A methionine lies partway along one helix of our target, a VapC family toxin from Candidatus Accumulibacter, offering its flexible, greasy side chain to a would-be partner. Our binder is a nanobody that covers this helix and the surface beside it. The structures and changes in binding that follow are all computed, and none has been checked by measurement.

The target sequence: MTTVLVDSCVIIDLLAAESDWYEWAMATISALSESRALAINQIIYAEIAAVYDTPADLELALAPFEFIRLSLPWEAAFLSGTAYRIYRQRGGHRRSPLPDFYIGAHAMTAGMALLTRDETRYRGYFPRLRLITPTTE

The starting nanobody: QVQLQESGGGLVQAGGSLRLSCAASGTTISKYNMGWYRQAPGKQREWVAGISINGRTFYADFVKGRFTISRDNAKNTVFLQMNSLKPEDTAVYYCNRPFLSRYGGGVPWGKGTQVTVSS

Backbone model:
């Protein structure tokens, strides 16, 4: 059973009333769940948490989706740092690794596909990462 | 507009059973994960049970083994079968779907249905 890491933008689409992306997100989640485990990590959880007032509200919202929760492996943390070094070499100004680096690195090191709408963001730092997007299968 | 109407509540003795219904209009429930929630006087609303779009069910620990959520997509209706009821289950019960709490535009809560369990 292969696992798919689900990016926060997709989860936001599933939760937002009448998102333009809702039907794509829900159809994709439904199809994937037939044969794959769907996962989130703490970085993804944190990004979703920004739009909730309490942990209880967020847990009420997430419970029906059946996401498994994975911890970020140390190998992924190292790869995130590598992506950050490249980001700085390209002129980036942030003083710490971006959330996308942790999310992409986790998917890469654990052999997971990443479900996201932000293909360009991940391609620039993780060119071999398998992405599931509205423009790919 | 989306409307949710809960029914099936009532007064029941401890150990008894009730079956709650949630009829939806203005939305197609098969496209959403759906849930049952409850709120006792003076307490926060709490999640009771959920059913995903692929039919899998989840339950809060305090109702595990006693309640069963289901839905009938053709009737656009969600159900909660409540067995082995306890006085602690006394609350107003609501159905709804997950939504972003800060953005609004979610489905308005219905009036709910009162469940009262006497000892």
């Amino acid at each position: 059973m292969t696992t798919v890491l689900v990016d926060s933008c997709v989860i936001i689409d599933l939760l937002a009333a009448e998102s333009d992306w809702y039907e794509w997100a829900m159809a994709t989640i439904s199809a994937l769940s037939e044969s794959r485990a769907l996962a989130i990590n703490q970085i993804i959880y944190a990004e979703i948490a920004a739009v909730y007032d309490t942990p209880a509200d967020l847990e009420l919202a997430l419970a029906p989706f059946e996401f498994i929760r994975l911890s970020l492996p140390w190998e992924a943390a190292f790869l995130s740092g590598t992506a950050y070094r490249i980001y700085r070499q390209r002129g980036g100004h942030r003083r710490s690794p971006l959330p996308d680096f942790y999310i992409g690195a986790h998917a890469m090191t654990a052999g997971m596909a990443l479900l996201t709408r932000d293909e360009t963001r991940y391609r620039g730092y993780f060119p071999r990462l398998r992405l599931i997007t509205p423009t790919t299968e | 507009q989306v409307q949710l109407q809960e029914s099936g509540g009532g007064l029941v003795q401890a150990g008894g059973s009730l079956r709650l219904s949630c009829a939806a209009s203005g939305t197609t429930i098969s496209k959403y994960n759906m849930g049952w929630y409850r709120q006792a006087p003076g307490k926060q609303r709490e999640w009771v049970a959920g059913i995903s779009i692929n039919g899998r069910t989840f339950y809060a620990d305090f109702v595990k083994g006693r309640f069963t959520i289901s839905r009938d997509n053709a009737k656009n209706t969600v159900f909660l079968q409540m067995n082995s009821l306890k006085p602690e289950d006394t609350a107003v019960y609501y159905c709804n779907r997950p939504f972003l709490s800060r953005y609004g535009g979610g489905v308005p809560w219905g009036k709910g249905t009162q469940v009262t369990v006497s000892s």

Residues are numbered sequentially along each chain, not by an antibody scheme. At the start, the binder's CDR1 and CDR2 loops meet the target's Y22 and that methionine, M26. CDR3 lies against the target's L15, A16, V51 and Y52, while the framework touches its L60 and A63.

The first trial evaluates N33→Q in CDR1, and the result is predicted to bind more tightly than the starting design. The asparagine only grazes the target's F65. Glutamine, one carbon longer, rests on the target's M26 and hydrogen bonds to the backbone of P64, so the extra reach probably helps. We keep it.

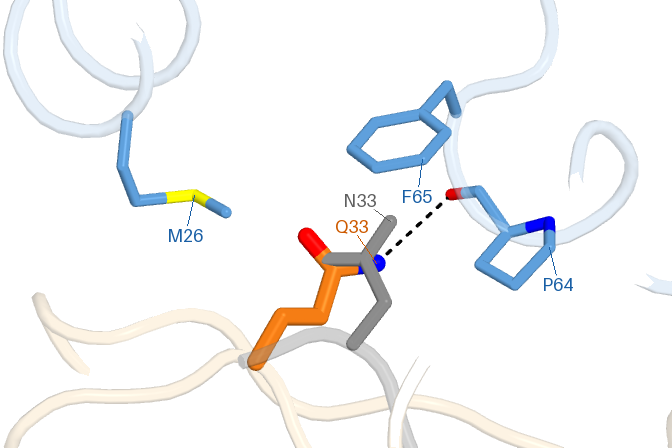
N33→Q near the target's M26, P64 and F65, with the old side chain gray, the new one orange and target residues blue. The close-ups each come from a single predicted structure, whose polar contacts are dashed; the discussion ignores those that don't recur across predictions.

Put simply, the next pair, Q33→F and S52→F, makes the modelled binder stick far more tightly. The binder's F33 lies against the target's M26 and P64, and its backbone bonds to Y22. In CDR2, where serine hardly reached the target's S30, the new ring spreads over M26, I29, S30 and F65. Aromatic rings suit methionine and its nonpolar neighbors, though the credit here is shared. Both mutations carry forward.

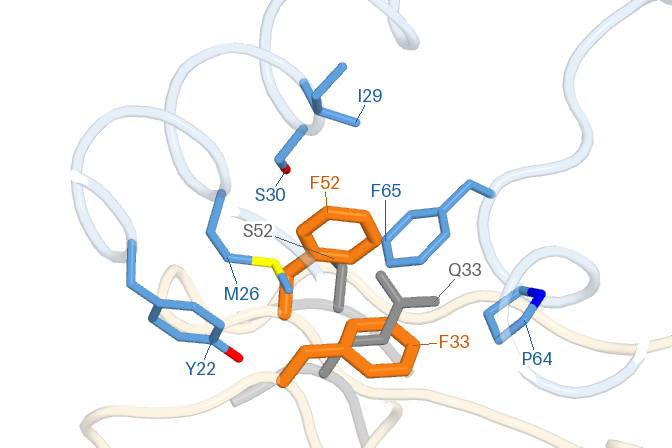
Q33→F and S52→F with the target's Y22, M26, I29, S30, P64 and F65.

The predicted outcome for F33→L with R56→K, against the best design so far, is a loss. Leucine still covers the target's M26 and P64, but the backbone bond to Y22 shifts to the binder's K31. In CDR2, arginine bonded to the target's S30 and S33 and leaned on E34, whereas lysine holds only the S33 backbone. Either mutation could be responsible, and neither stays.

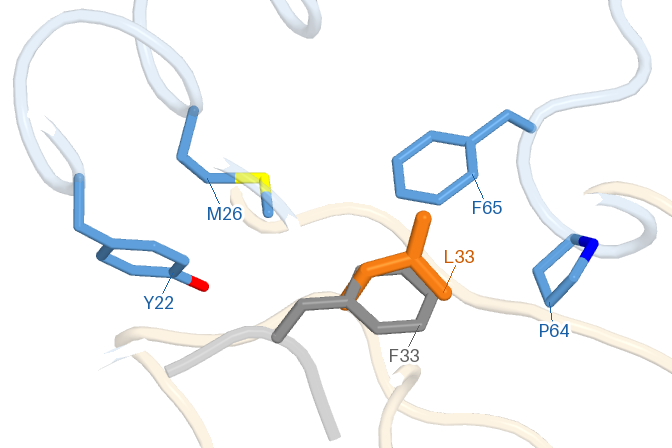
F33→L beside the target's Y22, M26, P64 and F65.

According to the model, R56→S alone likely weakens binding a great deal. Serine makes a hydrogen bond to the target's E34 but gives up arginine's hold on S30 and S33, and the binder's R102 loses its salt bridge to the target's D53. Serine seems too short to span this polar patch, so arginine remains.

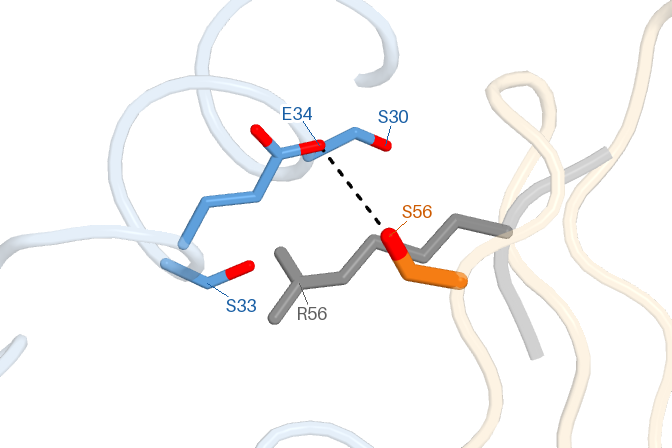
R56→S with the target's S30, S33 and E34.

The binder with F52→I and S101→G is a weaker predicted hit than the best design so far. Isoleucine keeps the target's S30 but lets go of M26, I29 and F65. In CDR3, glycine trades serine's packing against the target's Y52 for a backbone hydrogen bond. The missing ring is a plausible cause, though not an isolated one, and we drop both.

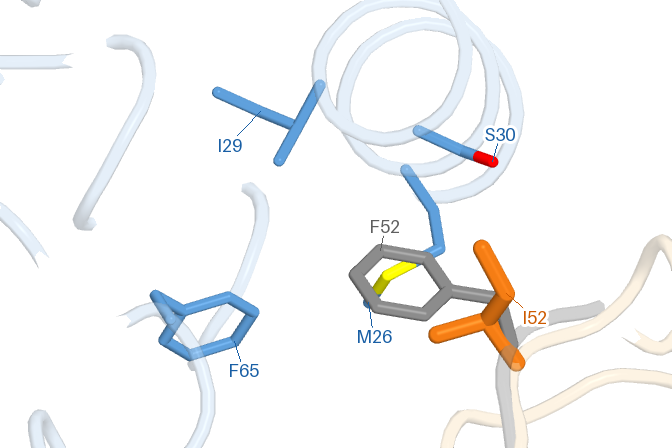
F52→I facing the target's M26, I29, S30 and F65.

Next up are P98→M and Y103→I in CDR3, and the resulting binder is predicted to be much looser. Methionine settles on the target's P64 instead of F65, while isoleucine touches V51 just as tyrosine did. The binder's F33 also slips off the target's P64, and its F52 off I29. Proline's rigidity may help hold this arrangement together. Both are discarded.

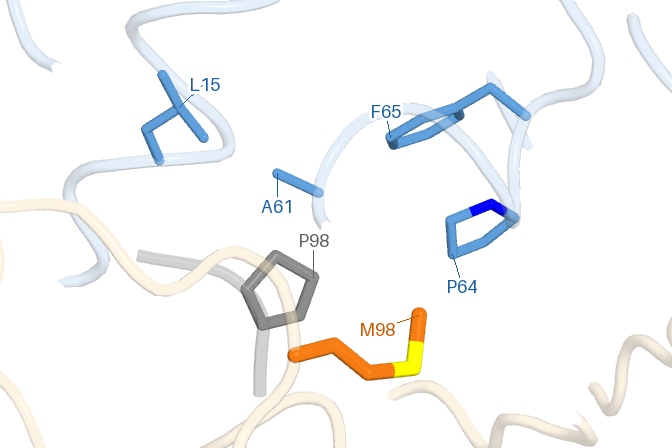
P98→M among the target's L15, A61, P64 and F65.

In short, R102→S with G106→R leaves the modelled binder sticking about as before. Serine replaces arginine's salt bridge to the target's D53 with a hydrogen bond and still bonds to the backbone of V51. Position 106 finds no lasting contact as either residue. The salt bridge looks dispensable, but the pair is not adopted.

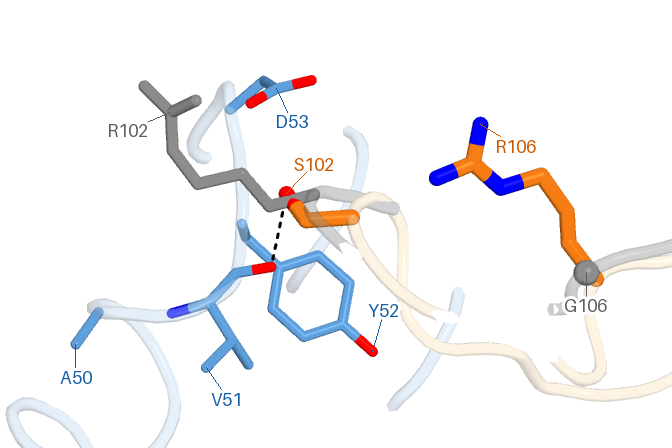
R102→S and G106→R, shown with the target's V51, Y52 and D53.

For F52→S with Y103→F, the computed outcome is a loss relative to the best design so far. Back to serine, the binder's position 52 merely brushes the target's S30 and abandons M26, I29 and F65. Position 103 loses its contact with the target's V51. Both mutations give up packing, which probably explains the result, and neither is kept.

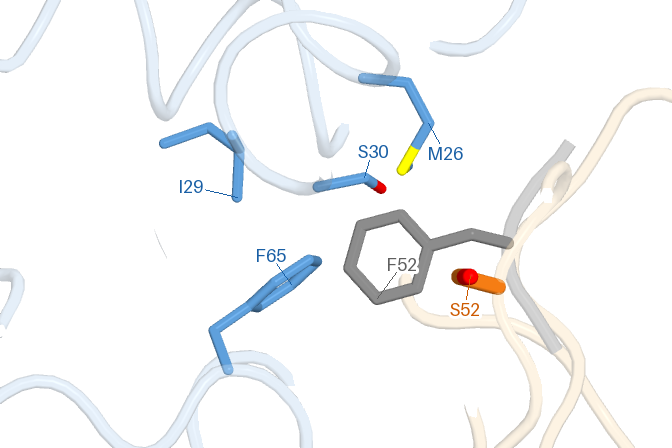
F52→S opposite the target's M26, I29, S30 and F65.

The model suggests that F99→S with R102→G likely enhances binding. The binder's residue 99 bonds to the target's Y52 through its backbone, which serine does equally well. Glycine gives up the salt bridge to the target's D53 and hardly meets V51, while the binder's I53 gains a contact with the target's Y22. These contacts do not readily explain an improvement, but both mutations join the best design so far.

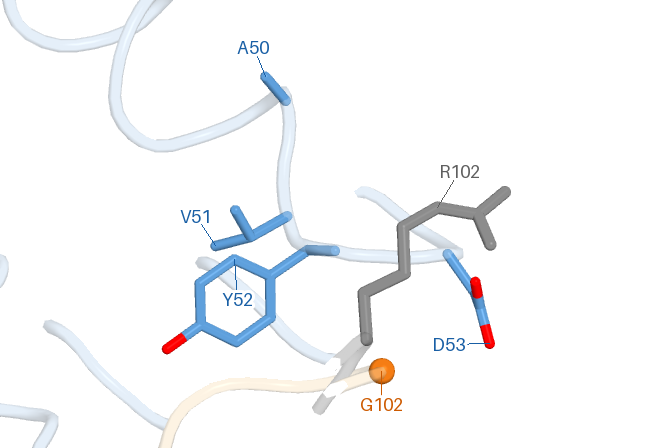
R102→G next to the target's V51, Y52 and D53.

With F58→V and Y59→E in CDR2, the binder is a stronger predicted hit than the best design so far. Phenylalanine rested on the target's S33, whereas valine only skims P64. Position 59 is at the fringe of the target's E66 before and after, and the binder's F52 loses touch with F65. The contacts leave this gain unexplained. We carry both forward.

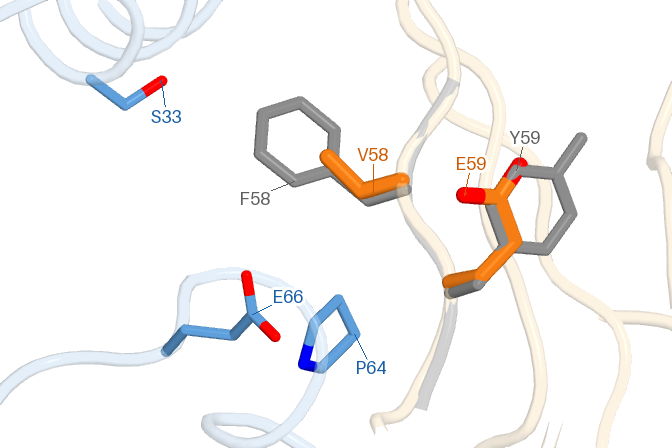
F58→V and Y59→E with the target's S33, P64 and E66.

The following trial tests R56→N, and the result is predicted to bind about as tightly as the best design so far. Asparagine loses arginine's bond to the target's S33 but hydrogen bonds to both S30 and E34. Unlike serine, it still links the ends of the patch, which may matter more than a positive charge. Arginine stays.

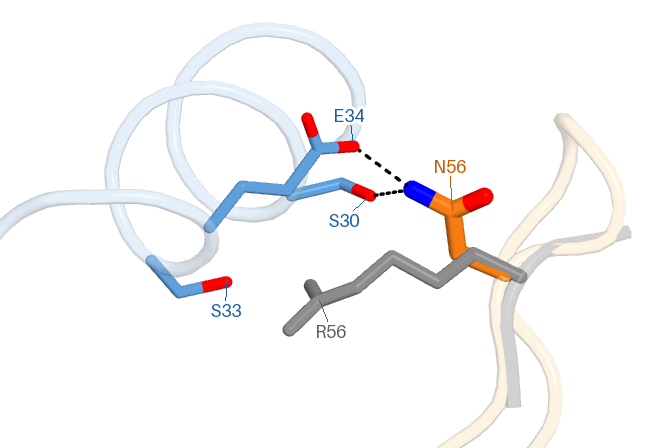
R56→N alongside the target's S30, S33 and E34.

Simply put, S101→V leaves the predicted grip much as it was. Serine sits at the edge of the target's V51 and Y52. Valine packs against Y52, and the binder's G102 gains a backbone bond to V51, yet this brings no clear benefit. We retain serine.

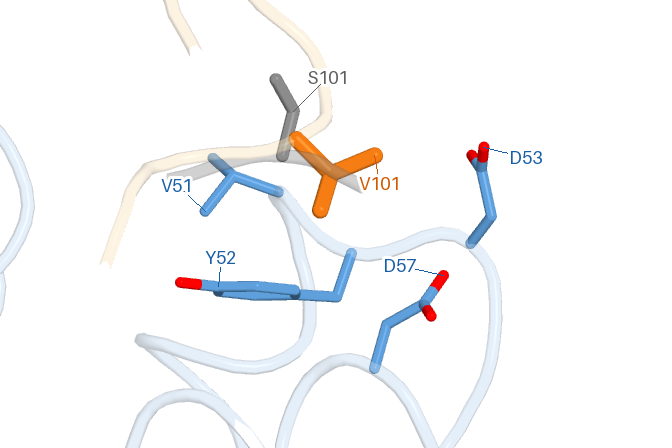
S101→V near the target's V51, Y52 and D53.

The computed outcome for L100→I with G102→H, compared with the best design so far, is a wash. Isoleucine preserves leucine's backbone bond to the target's L15 and its packing on L15 and A16, while exchanging I12 for V51. Histidine just reaches the target's D53. One greasy contact apparently substitutes for another, and the design is left unchanged.

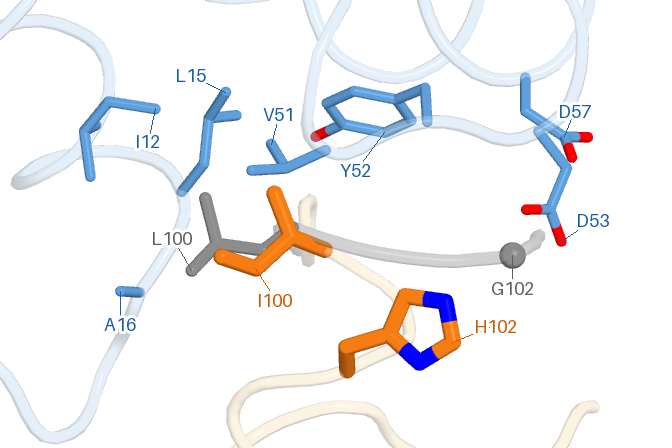
L100→I and G102→H with the target's I12, L15, A16, V51 and D53.

Going by the model, F33→N likely diminishes binding sharply. Asparagine still touches the target's M26 but loses P64 and the backbone bond to Y22. Nearby, the binder's F52 comes off M26, its I53 off Y22 and its R56 off S30. This single mutation suggests that the ring supports the neighboring CDR2 contacts as well as its own, and F33 stays.

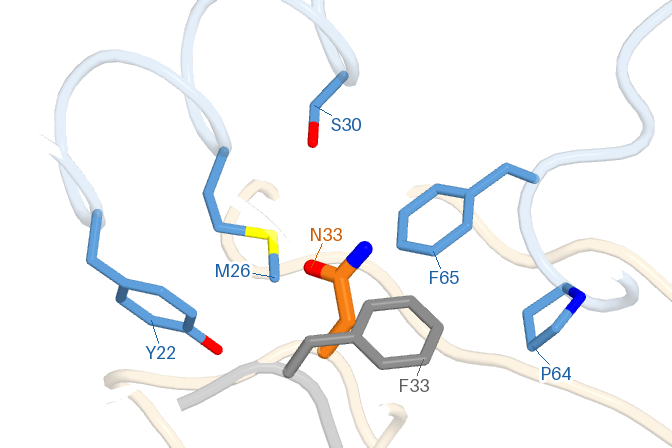
F33→N with the target's Y22, M26, S30 and P64.

A binder carrying F52→L and S101→A is a weaker predicted hit than the best design so far. Leucine touches the target's S30 but misses M26, and the binder's I53 and R56 lose contacts too. Alanine rests on the target's Y52, as valine did without penalty, so suspicion falls mainly on the lost ring. Neither is retained.

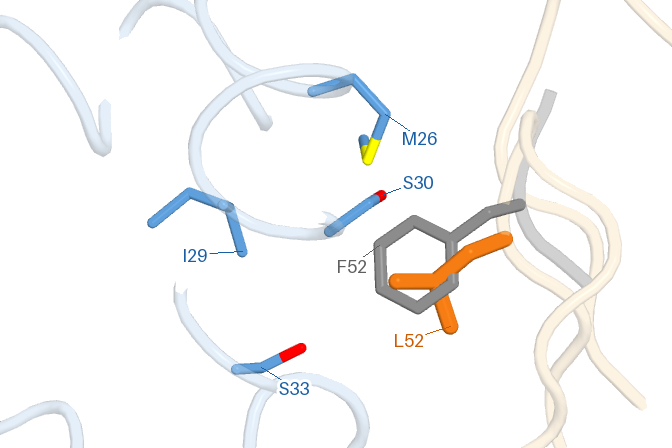
F52→L beside the target's M26, I29, S30 and S33.

Now L100→V is under evaluation, and the result is predicted to be about as tight a binder as the best design so far. The smaller side chain leaves the target's I12 and A16 and picks up V51, keeping both the packing and the backbone bond to L15. That shared anchor may be what counts. Leucine remains.

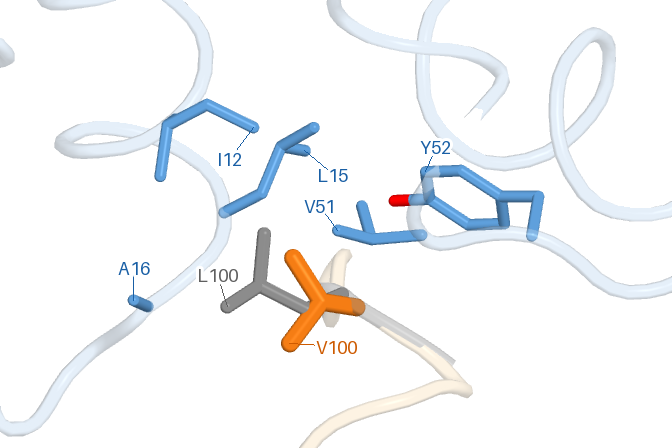
L100→V among the target's I12, L15, A16 and V51.

Put plainly, K31→F with P98→W makes the modelled binder stick far less tightly. Position 31 in CDR1 hardly touches the target's Y22 either way. Tryptophan goes well beyond proline's contact with the target's F65, adding L14, L15, M26, A61 and P64. However, the binder's S99 loses its backbone bond to the target's Y52, and its I53 leaves Y22. The bulk may displace its neighbors, though the two mutations cannot be separated. We drop both.

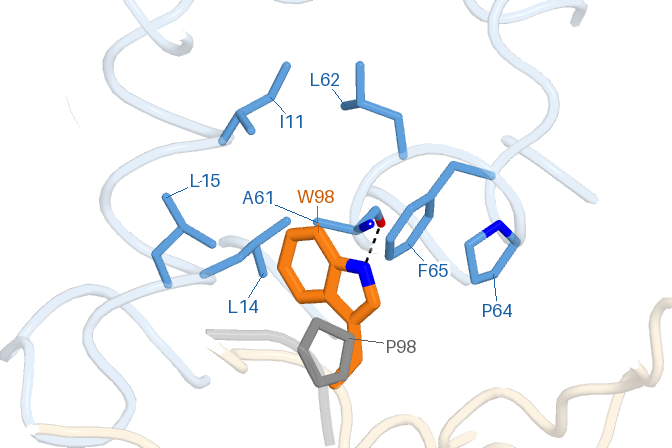
P98→W against the target's L14, L15, A61, P64 and F65.

The best design overall is the one reached with F58→V and Y59→E, and it is predicted to bind far better than the start. It also carries N33→F, S52→F, F99→S and R102→G.

Its sequence: QVQLQESGGGLVQAGGSLRLSCAASGTTISKYFMGWYRQAPGKQREWVAGIFINGRTVEADFVKGRFTISRDNAKNTVFLQMNSLKPEDTAVYYCNRPSLSGYGGGVPWGKGTQVTVSS

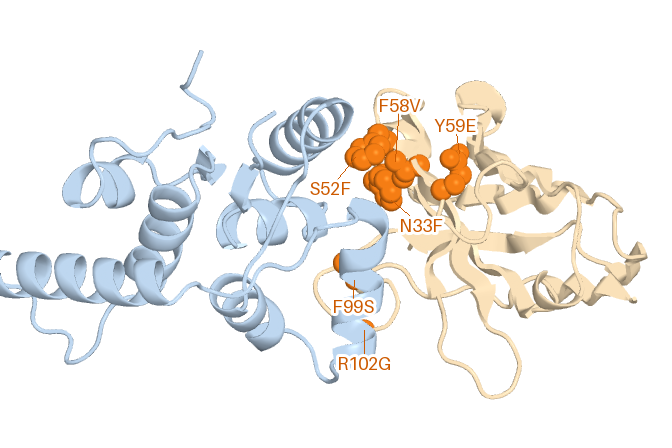
The whole final complex, with the target pale blue, the binder pale orange and side chains that differ from the start as orange spheres.

So what does this target want? The predictions favor phenylalanines at binder positions 33 and 52, both against the target's M26, with the binder's I53 alongside. Position 56 does best with a polar side chain that links the target's S30 and E34, as arginine and asparagine do. In CDR3, the predictions favor proline at 98 against the target's F65, a backbone bond from 99 to its Y52, and leucine, isoleucine or valine at 100 against its L15. The framework completes the interface at the target's L60, A63 and P64.

Positions 101 and 102 look more forgiving, and the salt bridge to the target's D53 appears unnecessary. Small residues at 58, 99 and 102 and glutamate at 59 are favored, though only as the pairs tested. The predictions argue against removing either ring from M26, shortening 56 to serine and, less certainly, putting a bulky residue at 98, however much of the target it touches.